The starting design was an 83-residue minibinder that lay across a dinitrogenase iron-molybdenum cofactor biosynthesis domain-containing protein from Campylobacterales.

Target: MKIVTFNELDASFIDDKHTVEHFQSGCSGDAQVVIMDIDTIFDFEENKGTVCADKYISVAVIDDDGDYEAFKNFGIDAWVKAEDLKDLNSLLNLIEKRSLS

Starting binder: NNLSIEEQVDLFIMTAASIVRELMSNPKISNKELLISRSKFRDFSSYVFSNLEKNPEVHKKKYRTLKRLYIQIIKRFEKALSQ

Here is the predicted structure of the unmutated complex.
């Protein structure tokens, strides 16, 4: 999948079958998955119209339970705790399966 | 007719999202309107934070989350006022 990250995220957490780019001006608007955290949620909100494909899945990296209420109010589709980033690929595989159906 | 802590937190988050969308969709908003909106947001934020601080051990996570959002909103007001 084409993945754009708004937060700083180690690419080693993501399977190399995906194309991963860190957000910058001039992204092509074809992201199928976007990843952010609480410190970059407004960067996502401001730029989602230019970064994301027509259909996309948003994923939040949260560092505690208090953050997910904020992401819920922004309509974020999925989340993973920062301490559980080793499981990020399992979440991405599930998203890829659902987006193919 | 006082809002619960949970209602105040939800309203804060919704207000923050609304401000970001307004600033994005209305690039011609006047400096006078920006100053009024910032003042109202700061007053509302102070009210919410003061209530969270009454029981800091209970509300520590909510307080941290709302402060991180607050800082981002204030930065956006200041950017808009500098243009």
């Amino acid at each position: 999948m084409k993945i754009v990250t708004f937060n700083e995220l180690d690419a080693s957490f993501i399977d190399d079958k995906h194309t991963v780019e860190h957000f910058q001006s001039g992204c092509s608007g074809d992201a199928q998955v976007v990843i952010m955290d609480i410190d970059t949620i407004f960067d996502f909100e401001e730029n989602k119209g230019t970064v994301c494909a027509d259909k996309y899945i948003s994923v939040a990296v949260i560092d505690d339970d208090g953050d997910y209420e904020a992401f819920k109010n922004f309509g974020i589709d999925a989340w993973v705790k920062a301490e559980d980033l080793k499981d990020l690929n399992s979440l991405l595989n599930l998203i890829e399966k659902r987006s193919l159906s | 007719n006082n809002l619960s802590i949970e209602e105040q937190v939800d309203l804060f988050i919704m207000t923050a999202a609304s401000i970001v969308r307004e600033l994005m969709s209305n690039p011609k908003i006047s400096n006078k309107e920006l100053l009024i909106s910032r003042s109202k947001f700061r007053d509302f934020s102070s009210y919410v934070f003061s209530n969270l601080e009454k029981n800091p051990e209970v509300h520590k996570k909510k307080y941290r989350t709302l402060k991180r959002l607050y800082i981002q909103i204030i930065k956006r007001f200041e950017k808009a006022l500098s243009q």

Binder helix 1 rested on the target's Phe42, Glu46, Ala70, Asn73 and Phe74. Helix 3 covered the hydrophobic target residues Ile38 and Phe42, while its three arginines paired with surrounding carboxylates. All structures and binding effects here were computed, so experiments might show something different. Each candidate was made from the best design so far, called the template.

## R68N and I73F

Binder Arg68 touched target Ile38 and formed salt bridges with Asp39 and Asp63, while binder Ile73 rested on target Phe42. The complex bearing both mutations was predicted to be far looser than with the template. No reliable pose emerged. Lost charge pairing or crowding by the new ring could have been responsible.

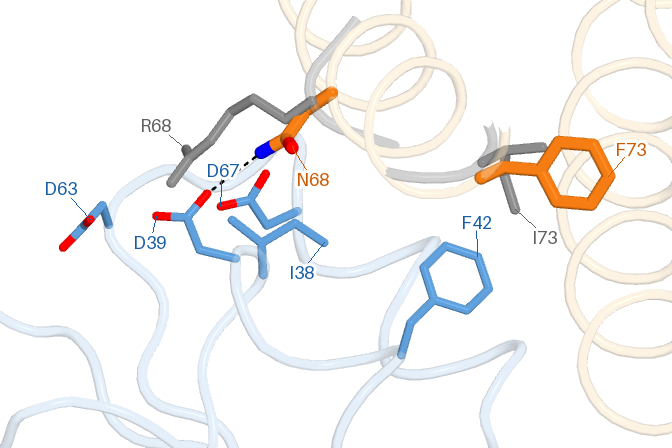
R68N and I73F near target Ile38, Asp39, Phe42 and Asp63, with old side chains gray, new ones orange and target residues blue. In every panel, a dashed line is a polar contact in that particular model; only those that persist from model to model count as bonds in the text.

## K61S and L69R

Binder Lys61 grazed target Asp64 through Gly66, and binder Leu69 sat on target Ile38 and Phe42. For this variant, predicted binding strength shrank. Its placement was uncertain, but putting a charge against hydrophobic side chains was a plausible cause.

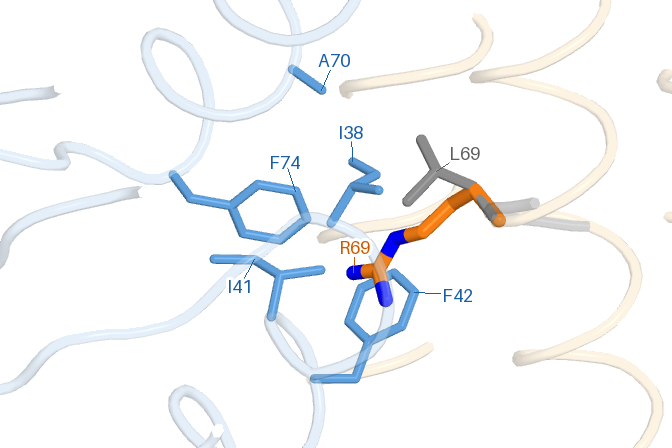
L69R, overlaid on the template's pose, near target Ile38, Ile41 and Phe42.

## A16L and R76L

Binder Ala16 scarcely reached target Phe42, whereas binder Arg76 lay against it and paired with target Asp43 and Glu46. Taking on both leucines was expected to cost binding. The candidate had no dependable pose. Leucine could not have kept those salt bridges, though added bulk at binder position 16 may also have hurt.

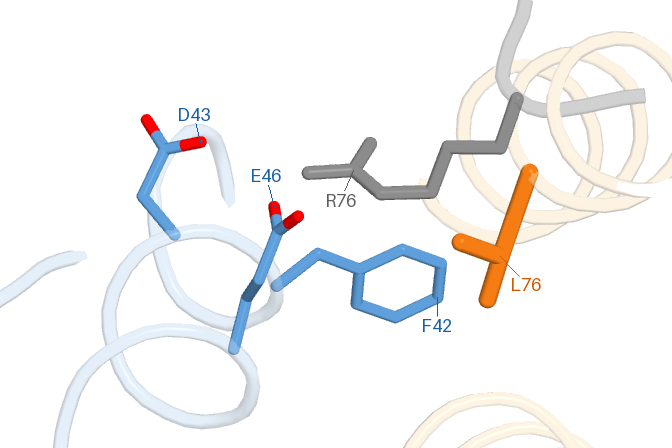
R76L beside target Phe42, Asp43 and Glu46.

## V20K and K61H

Binder Val20 contacted target Phe42 and Glu46, while binder Lys61 only brushed the stretch around target Asp65. The mutant complex was modelled as looser than the template's. Its geometry remained unsettled, but lysine may have been a poor substitute for compact hydrophobic packing, even with acids nearby.

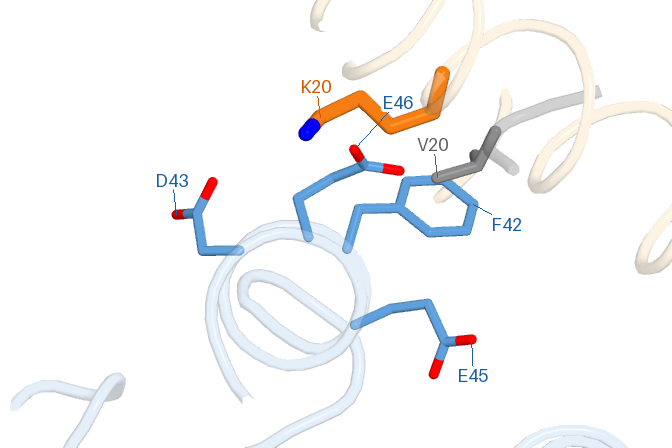
V20K with target Phe42, Asp43, Glu45 and Glu46.

## Q72I

Binder Gln72 hydrogen-bonded to the backbone of target Ile38 and leaned on Asp39 and Phe42. For the Q72I variant, computed binding strength fell sharply, and no convincing pose remained. Isoleucine's side chain cannot hydrogen-bond, which suggested that the backbone contact was an important anchor.

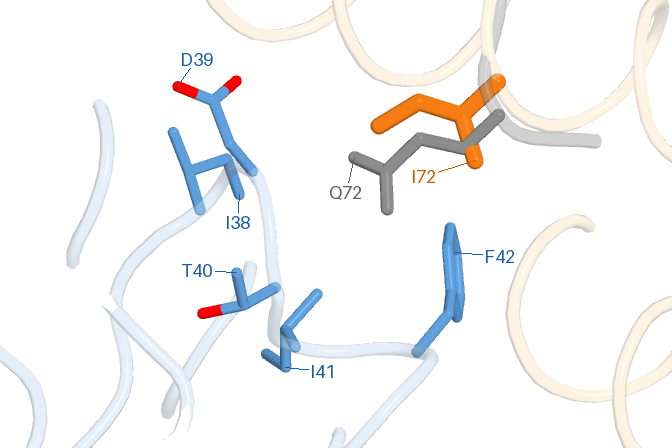
Q72I against target residues Ile38 through Phe42.

## I13F and R21H

Binder Ile13 touched target Ala70 and Asn73. Binder Arg21 paired with target Glu45 but also sat near the target's positive Lys48. Together the mutations brought essentially no predicted change in binding, and the template stayed. Phe13 kept only the Ala70 contact, and His21 had no stable partner. Relief of repulsion may have offset the lost salt bridge.

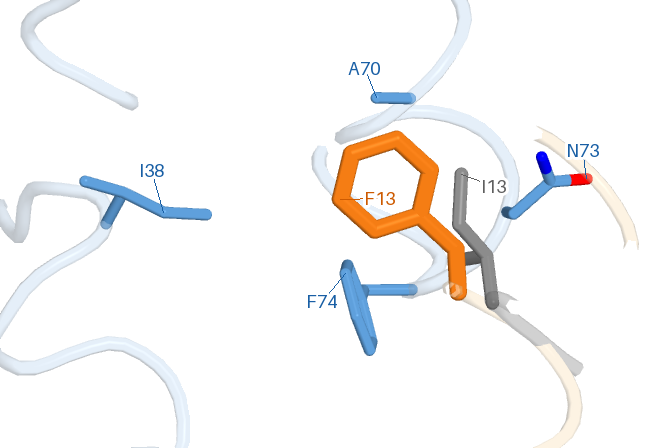
I13F near target Ala70, Asn73 and Phe74.

## A17F and R21K

Binder Ala17 touched only target Phe74, and binder Arg21 bridged to target Glu45. The complex with both mutations was predicted to be tighter, and this candidate became the template. Phe17 reached target Ile41, Phe42, Glu45 and Phe74, while Lys21 hardly met Glu45. The ring probably filled an underused hydrophobic space, although neither mutation was tested alone.

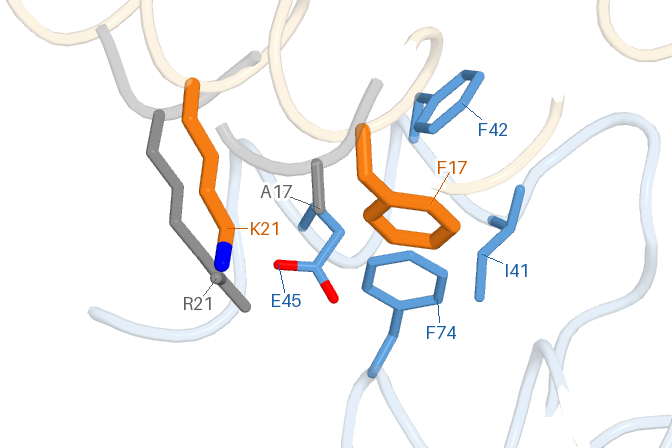
A17F and R21K with target Ile41, Phe42, Glu45 and Phe74.

## M14K

In the new template, binder Met14 lay on target Phe74. For the M14K variant, predicted binding strength grew, and the mutation was carried forward. Lys14 merely skimmed target Asn73, so the contacts did not explain the gain. Extra positive charge may have suited this acidic target.

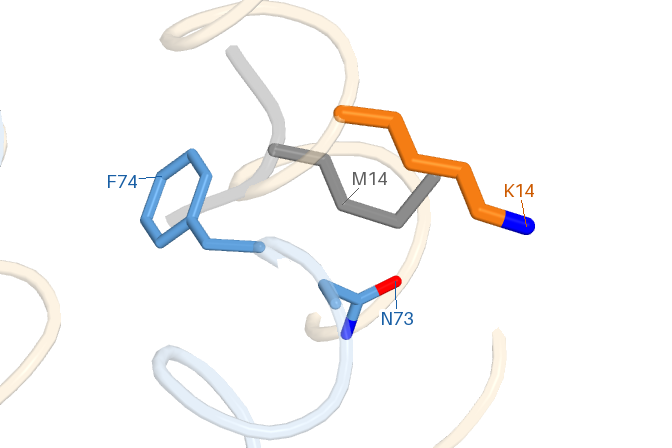
M14K beside target Asn73 and Phe74.

## I13Y

Binder Ile13 now contacted target Glu69, Ala70 and Asn73. Swapping in tyrosine left modelled binding about the same, and it was not kept. Tyr13 added target Phe74, and binder Lys21 gained a salt bridge to target Glu45 while approaching target Lys48. Extra contacts evidently did not guarantee a benefit.

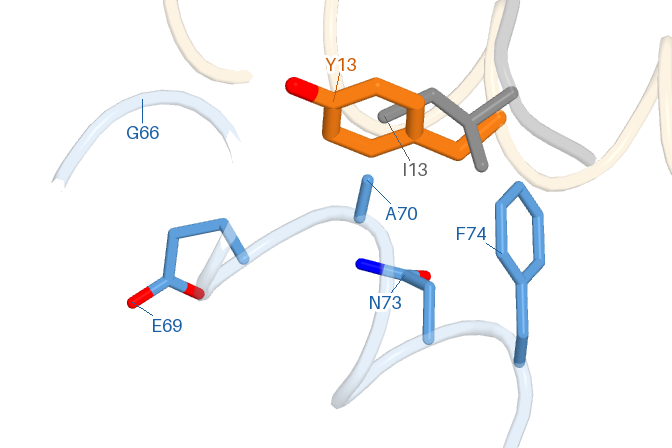
I13Y among target Glu69, Ala70, Asn73 and Phe74.

## K14R and R76E

Binder Lys14 lightly touched target Asn73, while binder Arg76 engaged target Phe42, Asp43 and Glu46. The resulting complex was predicted to be far looser. Arg14 behaved much like the lysine. Glu76 stayed on Phe42 but lost both salt bridges and faced the like-charged Glu46, making charge reversal the likelier cause. A new bridge from binder Lys79 to target Glu46 did not make up for it.

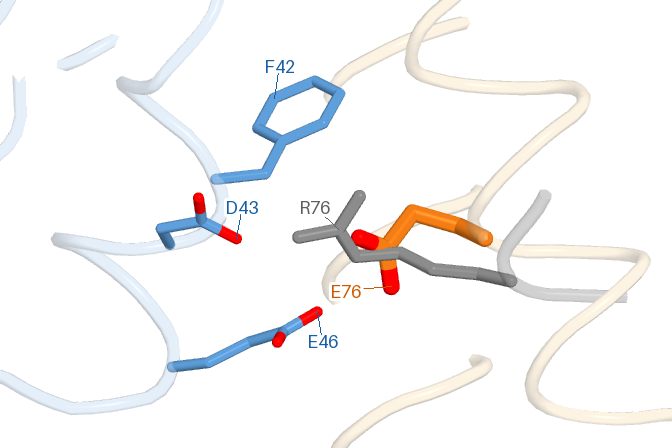
R76E near target Phe42, Asp43 and Glu46.

## K62H and R64K

Binder Lys62 had no lasting target contact, and binder Arg64 paired with target Asp63 and Asp64. For this variant, computed binding strength grew greatly, and it became the template. His62 settled against target Glu69, and Lys64 touched Asp64 without either salt bridge. Binder Lys61 also gained a backbone-to-backbone hydrogen bond with target Gly66. This end of helix 3 may have seated better, but the credit belonged to the pair.

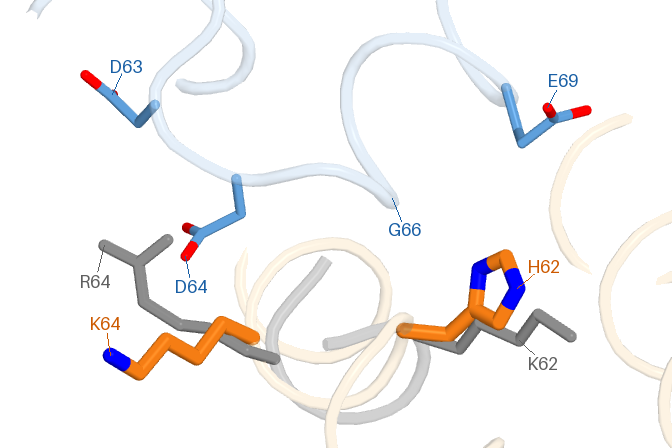
R64K and K62H with target Asp63, Asp64, Gly66 and Glu69.

## K14T and L69I

Binder Lys14 now rested on target Asn73, and binder Leu69 covered target Ile38 and Phe42. Adopting both mutations was expected to make little difference to binding, so the template stayed. Ile69 kept both partners, but Thr14 and binder Asp10 lost touch with Asn73. Renewed packing of binder Phe17 on target Ile41 and Phe42 may have compensated.

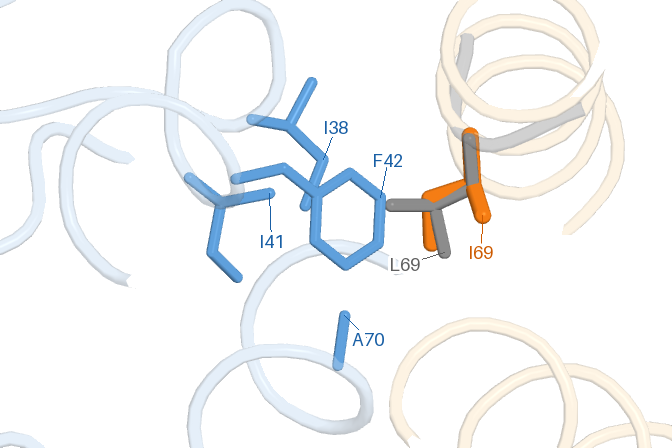
L69I against target Ile38, Ile41, Phe42 and Ala70.

## I13F and K61N

Binder Ile13 met target Ala70, Asn73 and Phe74, while binder Lys61 touched target Asp65 and bonded to the Gly66 backbone. The complex was predicted to be about as tight as the template's, and neither mutation was kept. Phe13 added target Glu69, and Asn61 shifted to target Asp64 without the backbone bond. Position 13 again seemed to tolerate a ring without needing one.

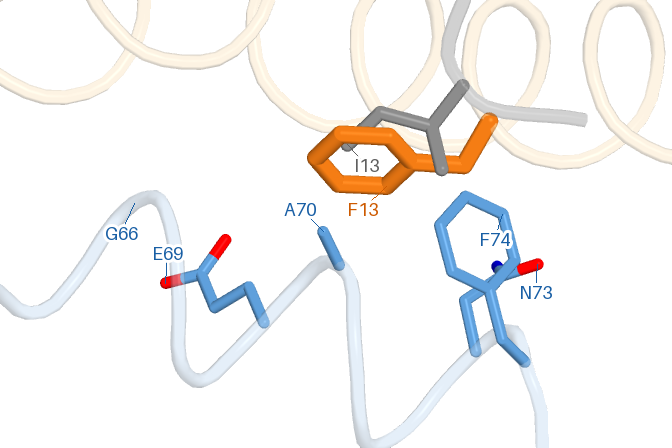
I13F beside target Glu69, Ala70, Asn73 and Phe74.

## R68H and Q72Y

Binder Arg68 by now bridged target Asp39, Asp63 and Asp64, and binder Gln72 still held the backbone of target Ile38. For this variant, predicted binding strength dropped steeply. It could not be placed reliably, perhaps because neither ring could reproduce the polar contacts of the flexible side chain it replaced.

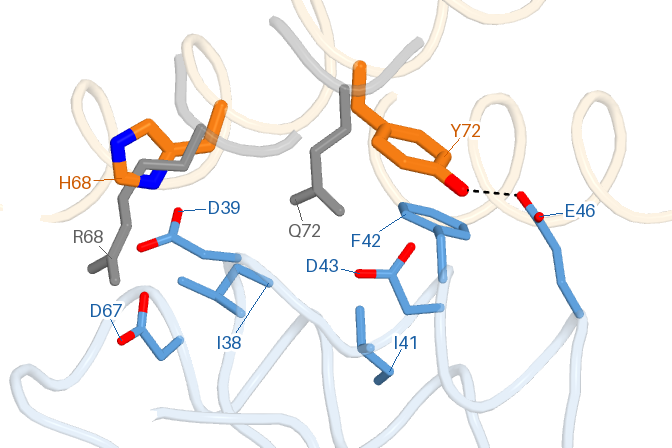
R68H and Q72Y near target Ile38, Asp39 and Phe42.

## V20R

Binder Val20 sat against target Phe42 and Glu46. Taking on arginine brought a large loss of modelled binding. Arg20 retained Phe42 but formed no salt bridge, and binder Arg76 stopped packing against Glu46. As with the earlier lysine, a long charged chain seemed a poor fit here.

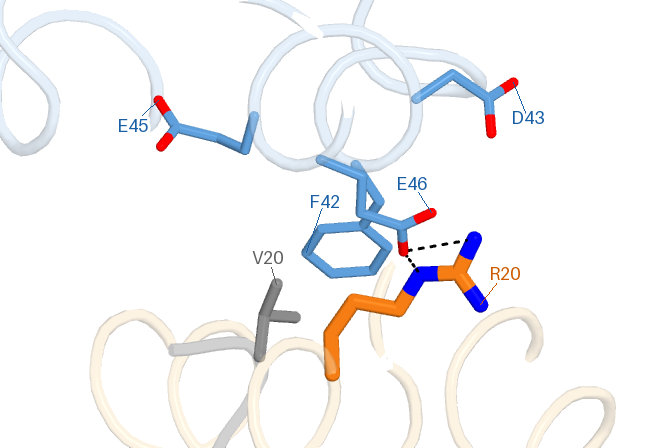
V20R with target Phe42, Asp43, Glu45 and Glu46.

## R76P

Binder Arg76 lay across target Phe42 and paired with Asp43 and Glu46. The complex bearing proline was predicted to be far looser. Pro76 made no persistent contact, and binder Gln72 lost its bond to target Ile38. Besides removing the salt bridges, proline may have distorted the helix.

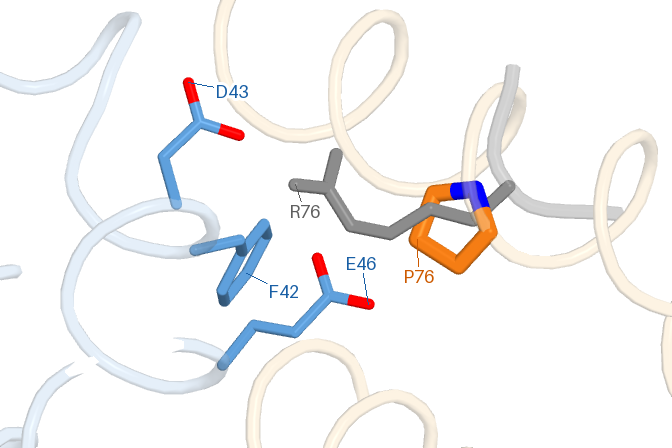
R76P opposite target Phe42, Asp43 and Glu46.

## V20A and Q72F

Binder Val20 and Gln72 both touched target Phe42, with the glutamine also bonding to target Ile38. For the double variant, computed binding strength shrank severely, and no trustworthy pose appeared. This fitted the earlier hydrophobic replacement of Gln72, though alanine's reduced packing could have contributed.

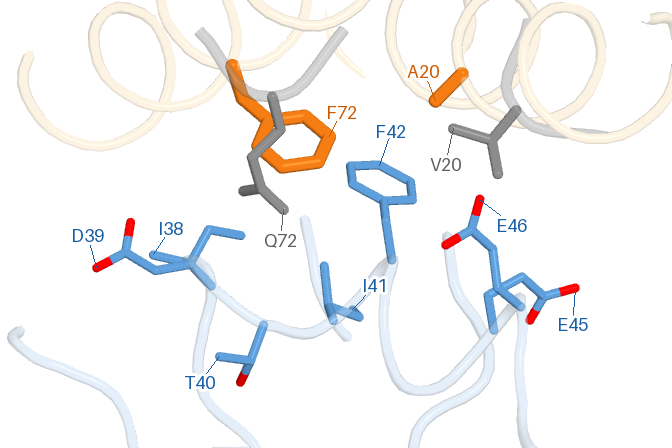
Q72F and V20A near target Ile38, Asp39, Phe42 and Glu46.

## R68H and I73T

Binder Arg68 paired with target Asp39, Asp63 and Asp64, and binder Ile73 pressed on target Phe42. Making both mutations was expected to weaken binding greatly. His68 still touched target Ile38 and hydrogen-bonded to Asp39, but the salt bridges vanished, and Thr73 hardly reached Phe42. Both losses plausibly mattered.

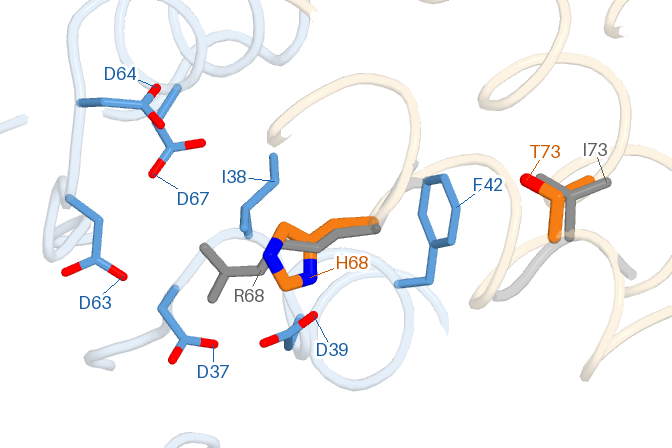
R68H and I73T with target Ile38, Asp39, Phe42, Asp63 and Asp64.

## A16L and L69I

Binder Ala16 just grazed target Phe42, while binder Leu69 lay on target Ile38 and Phe42. The mutant complex was modelled as far looser. Contacts at both positions were essentially unchanged and offered no explanation. Since L69I had been tolerated alongside K14T, suspicion fell on A16L, which may have crowded the binder's own helices.

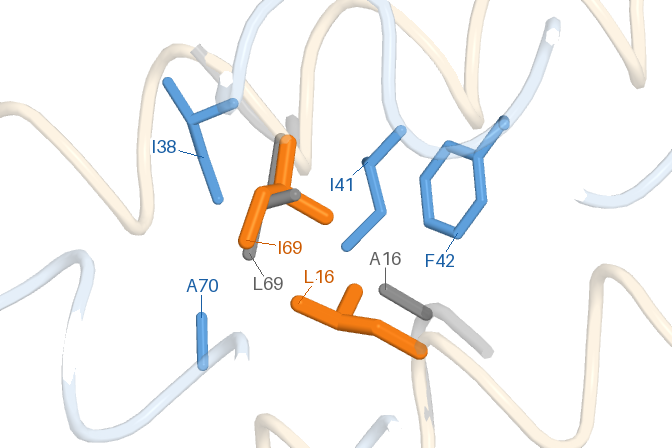
L69I and A16L near target Ile38, Ile41, Phe42 and Ala70.

## The best design and what the target favored

The best design was the template established by K62H and R64K, which also carried A17F, R21K and M14K. It was predicted to bind far better than the start, with a confidently modelled interface.

Final binder: NNLSIEEQVDLFIKTAFSIVKELMSNPKISNKELLISRSKFRDFSSYVFSNLEKNPEVHKKHYKTLKRLYIQIIKRFEKALSQ

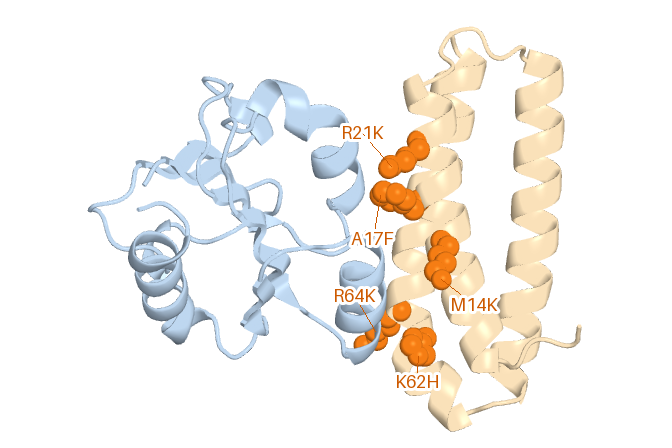
The final complex, with the target pale blue, the binder pale orange and side chains differing from the start as orange spheres.

The predictions favored hydrophobic cover for target Ile38, Phe42 and Phe74, supplied by the binder's compact Val20, aliphatic Leu69 and Ile73, and aromatic Phe17, which arrived with Lys21. Around that patch, they favored binder Arg68 and Arg76 reaching the target's carboxylates and Gln72 bonding to its backbone. At the binder's edges, lysine was preferred to methionine at position 14, His62 and Lys64 helped as a pair, and position 13 accepted isoleucine or an aromatic residue.

The predictions argued against long charged side chains at binder positions 20 and 69, bulk at 16, and replacement of Arg68, Gln72 or Arg76. That evidence was firmest at positions 20, 72 and 76, where single mutations were enough to cause large predicted losses.